Biochemist: The target is a winged helix-turn-helix domain-containing protein from Nocardioides: MALTNGTRKRTPQTEFKPYIVALLQEVGGEQHVDDLFAELEARMEPILLPGDYETMPPQNEVRWRYNARWARKALVDDGLLMPPRRPGFWELTSEGRAIIVD

The starting nanobody, numbered sequentially along its chain, is: QVQLVETGGGSVQAGDSLTLSCAASERTSSIYVMGWYRQVPGKEREPVAALFPDSGRTNYADSVEGRFTISRDNAKNTMYLRMSSLKPEDTAVYYCAARTGKTIPRYAVYWGQGTQVTVSS

Structure prediction before any mutation:
């Protein structure tokens, strides 16, 4: 019998938002994406799923990283993160610094 | 479960000062993050100030920075919001909030019932 036709589950994009804000608050409000992603993966490990570790063509970025970047865009739209202004850095707004993440 | 009770609200004139208190059923040192929100009728709650007890770091919304000061007294399990140079735009119901642990969503945010602050011009 065929061994697998299943779709691997992945963490919904919206689940990344509170972790991104909380992590940035803890490191002083801004962080380079390389350091941010290392810590983000560690913090989200209990809820990351096998589909989150698949690579996505054509850039071959790992899916959870791709979804974290979309969550960043949503956080900019929400007014919690600054629009991009320093290459590679993610930054909280003053509102983003002051919320109590739920 | 954390219980939060706000006190100190009232009516004041523009330019006056007012201090809000938030008494917590848990020691404030066992709270990871605590802070104040405010809400004007018909609008969403907005953050005002936050304090992280372990590091002592404080953060403020732009609209209140330089005028408001968040602080805590560990011995009394109490957080304060000292508000100076009050403006009519600061009129709102003020809520204190806290989360008892670093890990989300494991630790829920607890809210007080709110205290009214009214600033007349």
């Amino acid at each position: 019998m065929a061994l697998t036709n299943g779709t691997r589950k992945r963490t919904p994009q919206t689940e990344f938002k509170p972790y991104i804000v909380a992590l940035l608050q803890e490191v002083g409000g801004e962080q380079h994406v390389d350091d941010l992603f290392a810590e983000l993966e560690a913090r989200m490990e209990p809820i990351l799923l096998p589909g989150d570790y698949e690579t996505m063509p054509p850039q071959n970025e790992v899916r959870w990283r791709y979804n974290a970047r979309w969550a960043r865009k949503a956080l900019v739209d929400d007014g919690l993160l600054m629009p991009p202004r320093r290459p590679g850095f993610w930054e909280l707004t003053s509102e983003g610094r002051a919320i109590i993440v739920d | 479960q954390v219980q939060l009770v706000e006190t100190g609200g009232g009516s004041v004139q523009a330019g006056d000062s007012l201090t809000l208190s938030c008494a917590a059923s848990e020691r404030t040192s066992s709270i990871y993050v605590m802070g104040w929100y405010r809400q004007v009728p018909g609008k969403e709650r907005e953050p005002v100030a936050a304090l992280f007890p372990d590091s002592g770091r404080t953060n403020y919304a732009d609209s209140v920075e330089g005028r408001f000061t968040i602080s805590r007294d560990n011995a009394k399990n109490t957080m304060y919001l000292r508000m100076s140079s009050l403006k009519p735009e600061d009129t709102a119901v003020y809520y204190c909030a806290a989360r008892t642990g670093k890990t989300i969503p494991r630790y829920a945010v607890y809210w007080g019932q709110g205290t009214q602050v009214t600033v007349s011009s």

Structural biologist: All structures and binding effects here are computed, not measured.

Biochemist: Is binding preserved with Y32F and R57M?

Structural biologist: No, predicted binding falls sharply. Y32 in CDR1 hydrogen-bonds to target E26, and R57 in CDR2 to the target's Q25 backbone. Neither replacement side chain can do that, but with no reliable pose, the cause stays uncertain.

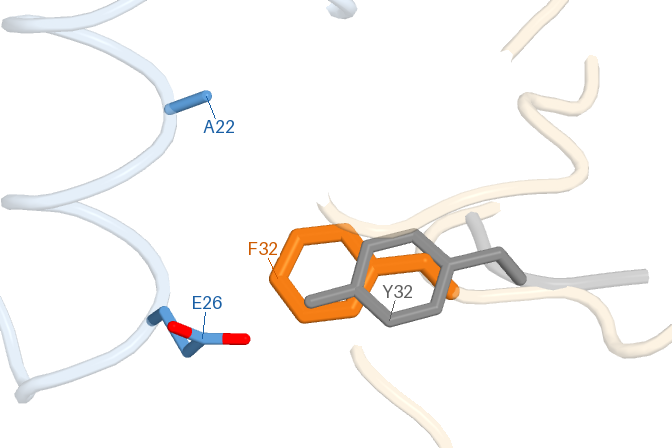
Y32F near target A22 and E26, with the old side chain gray, the new one orange and target residues blue. The close-ups each come from a single predicted structure, whose polar contacts are dashed; the discussion ignores those that don't recur across predictions.

Biochemist: Does V33A with Y107W bind more tightly or more loosely than the running best?

Structural biologist: Much more tightly, by prediction, so both carry forward. Position 33 in CDR1 still touches target I100. In CDR3, Y107 has no steady contact, whereas tryptophan covers target P18, Y19, A22 and V101 and hydrogen-bonds to V101's backbone. Its broad ring plausibly suits this hydrophobic patch, though neither change is isolated. Binder Y32 loses its hydrogen bond along the way.

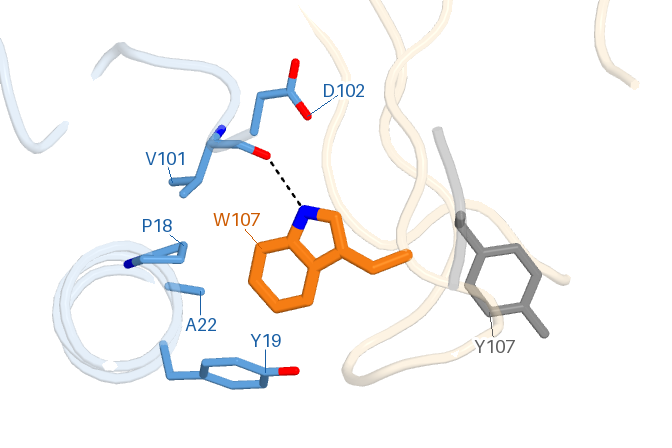
Y107W beside target P18, Y19, A22, V101 and D102.

Biochemist: What happens with V109A?

Structural biologist: Binding probably deteriorates greatly. V109 in CDR3 rests against target I100 and D102, and trimming it leaves no dependable pose. Alanine may be too short to cover them.

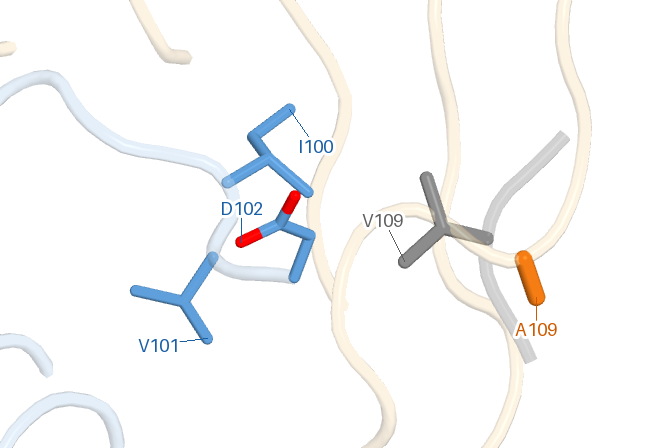
V109A near target I100, V101 and D102.

Biochemist: Does D54E with N59G bind more tightly than the running best?

Structural biologist: Yes, in the model, and both CDR2 changes stay. Position 54 goes from no steady contact to sitting near target E26, a like charge. Glycine gives up N59's packing and hydrogen bond with target R97, only grazing R97 and A98. Neither looks helpful, but binder R99 gains a salt bridge to E26, which may compensate.

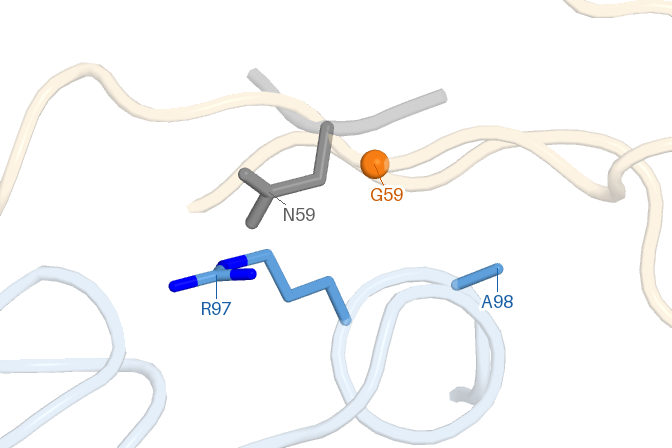
N59G beside target R97 and A98.

Biochemist: Estimate whether S55H with A98W improves, impairs or maintains binding.

Structural biologist: It likely maintains it, and the running best stands. In CDR2, histidine trades S55's hydrogen bond to the target's Q25 backbone for a brush with E26. In CDR3, A98 grazes target I100, while tryptophan finds no steady contact.

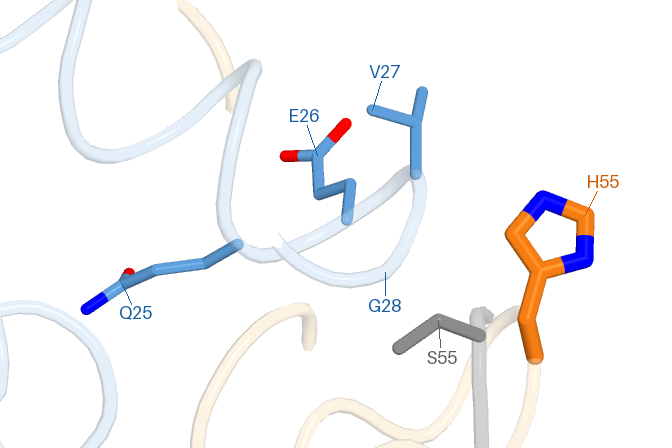
S55H near target Q25, E26, V27 and G28.

Biochemist: How does F52L with K102L compare with the running best?

Structural biologist: Its predicted affinity falls far short. F52 in CDR2 lies against target Q25 and R97; leucine keeps only Q25. K102 in CDR3 leans on target R43 despite their like charges; leucine merely skims target Y19. The pose shifts, breaking binder R99's salt bridge and binder T103's hydrogen bond to Y19.

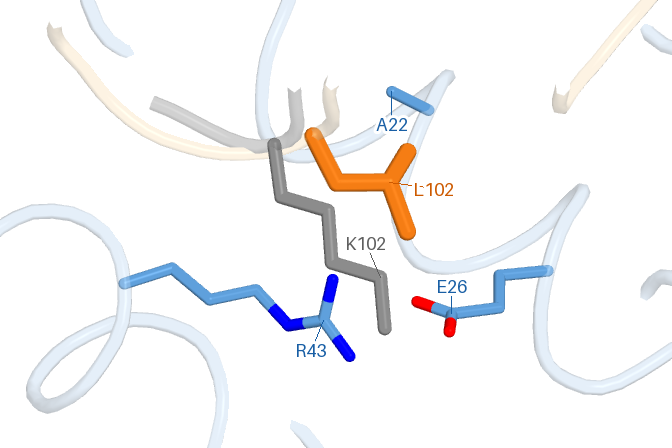
K102L near target A22, E26 and R43.

Biochemist: Is binding preserved with A33Q and G59E?

Structural biologist: No, it's predicted to be greatly reduced, with no convincing pose. Binder A33 sits against target I100, and binder G59 beside target R97 and A98. Longer polar side chains may crowd either spot.

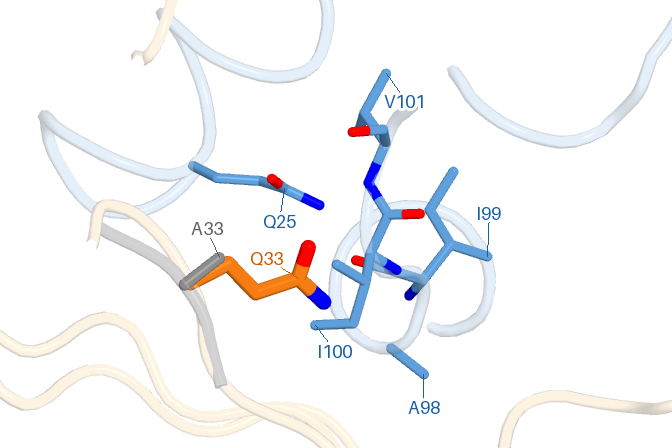
A33Q, overlaid on the earlier pose, near target Q25, A98, I99, I100 and V101.

Biochemist: Does F52I with T58R bind more tightly or more loosely?

Structural biologist: Far more loosely, the model suggests, and its placement is uncertain. T58 in CDR2 has no steady contact to lose. Branched isoleucine may poorly replace F52's flat ring against target Q25 and R97, though the added arginine could also interfere.

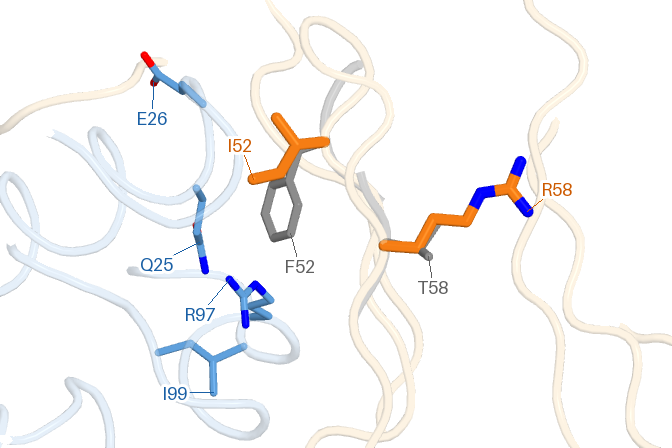
F52I and T58R, overlaid on the earlier pose, near target Q25, E26, R97 and I99.

Biochemist: What happens with F52S and R57G?

Structural biologist: Binding probably deteriorates severely, and no credible pose emerges. The changes remove the ring lying on target Q25 and R97 and the side chain now resting on target G28, presumably leaving CDR2 too little contact surface.

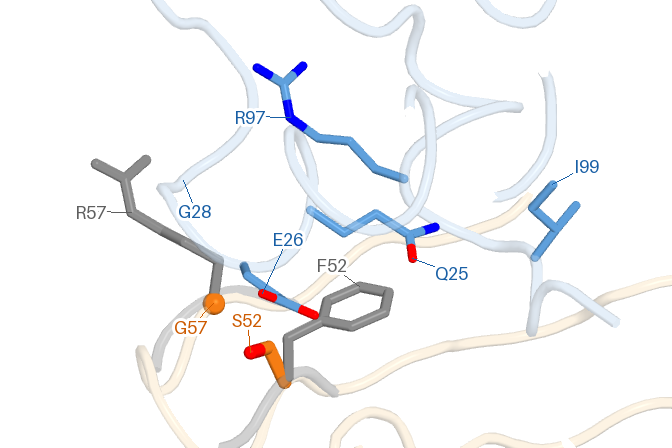
F52S and R57G, overlaid on the earlier pose, near target Q25, E26, G28, R97 and I99.

Biochemist: Does F52G with T103L bind more tightly?

Structural biologist: No, predicted binding is much weaker, without a settled pose. T103 in CDR3 nestles against target Y19 and R43, hydrogen-bonding to Y19 and R43's backbone. Leucine lacks its hydroxyl, and glycine removes F52's ring; either loss could matter.

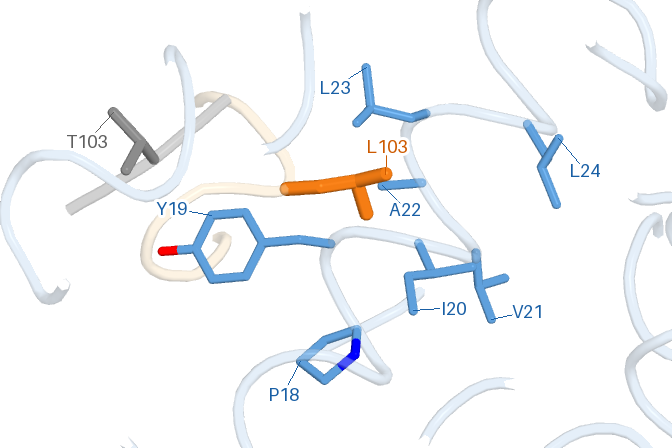
T103L, overlaid on the earlier pose, near target P18 through L24.

Biochemist: Estimate the effect of M34I with A50Y.

Structural biologist: It likely impairs binding badly, leaving no trustworthy pose. M34 in CDR1 only brushes target I100, while A50 in CDR2 sits against target A98. Tyrosine may be too bulky there, though it isn't tried alone.

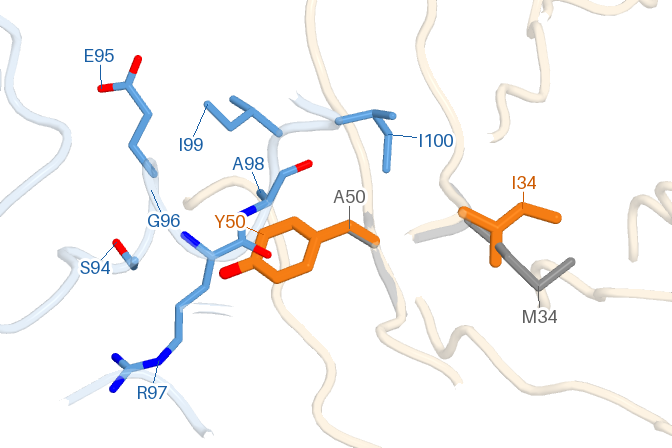
A50Y and M34I, overlaid on the earlier pose, near target S94 through I100.

Biochemist: How does R57I compare with the running best?

Structural biologist: It outperforms it in predicted binding and is kept. Arginine rests on target G28; isoleucine contacts Q25, G28 and R97. A compact, uncharged side chain probably fits better beside positive R97. Binder S55 gains contact with target E26 and V27, and binder T58 a backbone hydrogen bond to R97, although binder D62 loses its bond to target S94.

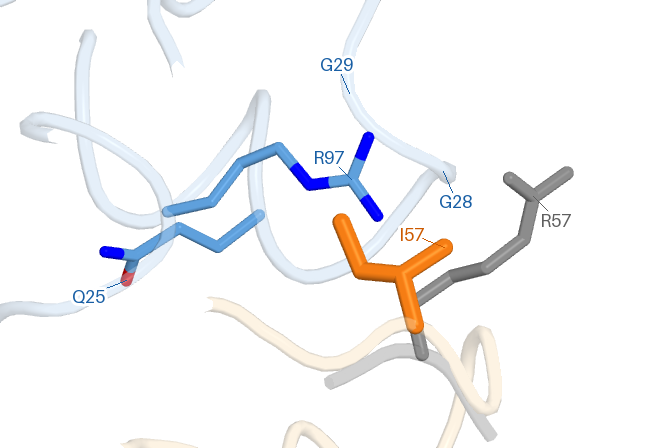
R57I beside target Q25, G28, G29 and R97.

Biochemist: Is binding preserved with G35Y?

Structural biologist: No, computed binding drops steeply, and the pose is unresolved. G35 in CDR1 lightly touches target I100, so a large ring probably takes space the target needs.

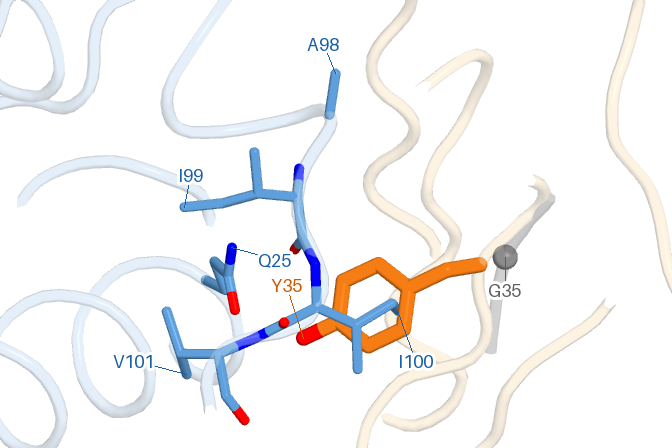
G35Y, overlaid on the earlier pose, near target Q25, A98, I99, I100 and V101.

Biochemist: Does G59L with A97P bind more tightly or more loosely?

Structural biologist: Much more loosely, by prediction, with no firm placement. Binder G59 skims target R97 and A98, and binder A97 in CDR3 skims target I100. Leucine could crowd the interface, or proline could distort the loop's base.

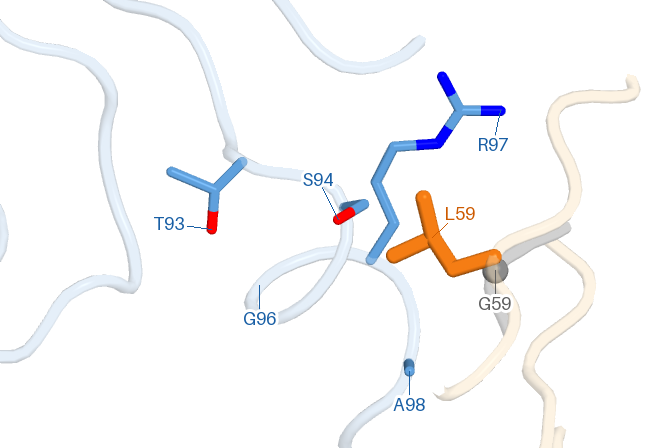
G59L, overlaid on the earlier pose, near target T93, S94, G96, R97 and A98.

Biochemist: What happens with R99P?

Structural biologist: Binding probably deteriorates markedly, with no reliable pose. Proline removes this CDR3 arginine's salt bridge to target E26 and constrains the backbone; both may contribute.

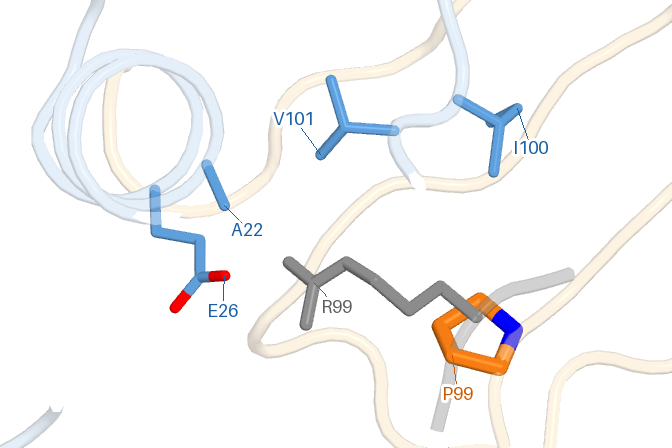
R99P, overlaid on the earlier pose, near target A22, E26, I100 and V101.

Biochemist: Does E54L with R99N bind more tightly?

Structural biologist: No, predicted binding is far weaker. Leucine replaces the like-charge pairing with packing against target E26, asparagine hydrogen-bonds to the target's V101 backbone, and binder Y32 gains contacts. But the salt bridge to E26 disappears again, suggesting that these gains cannot replace it.

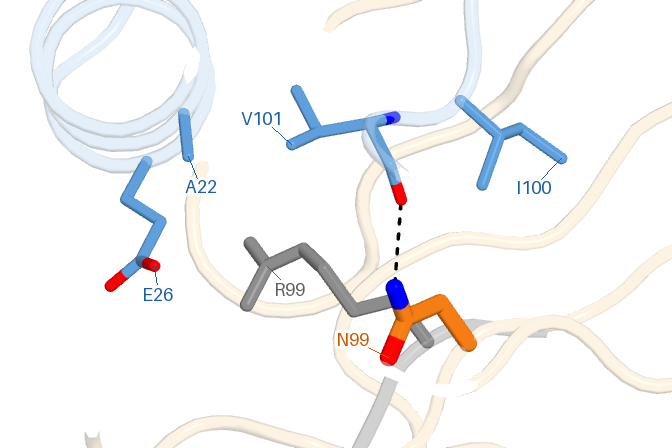
R99N near target A22, E26, I100 and V101.

Biochemist: Which candidate is best overall?

Structural biologist: The one carrying V33A, D54E, R57I, N59G and Y107W, predicted to bind far better than the start: QVQLVETGGGSVQAGDSLTLSCAASERTSSIYAMGWYRQVPGKEREPVAALFPESGITGYADSVEGRFTISRDNAKNTMYLRMSSLKPEDTAVYYCAARTGKTIPRWAVYWGQGTQVTVSS

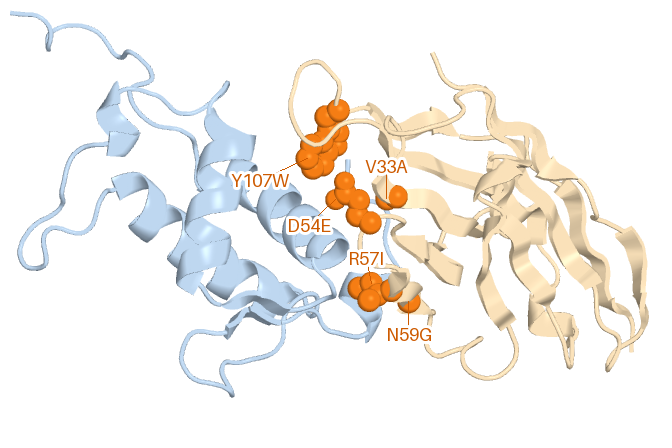
The final complex, with the target pale blue, the binder pale orange and changed side chains as orange spheres.

Biochemist: What does this target want from a binder?

Structural biologist: The predictions favor hydrophobic cover with a few polar anchors. Binder W107 spreads across target P18, Y19, A22 and V101, while V109, A33 and framework Y37 meet target I100. An aromatic F52 and a compact, nonpolar I57 lie against target Q25 and R97. Positive R99 pairs with target E26, and binder T103 hydrogen-bonds to target Y19 and R43.

They argue against shrinking V109, enlarging G35 or replacing R99 with proline. Paired changes also suggest keeping F52's ring and keeping binder positions 33, 50 and 59 small, though those effects are never isolated.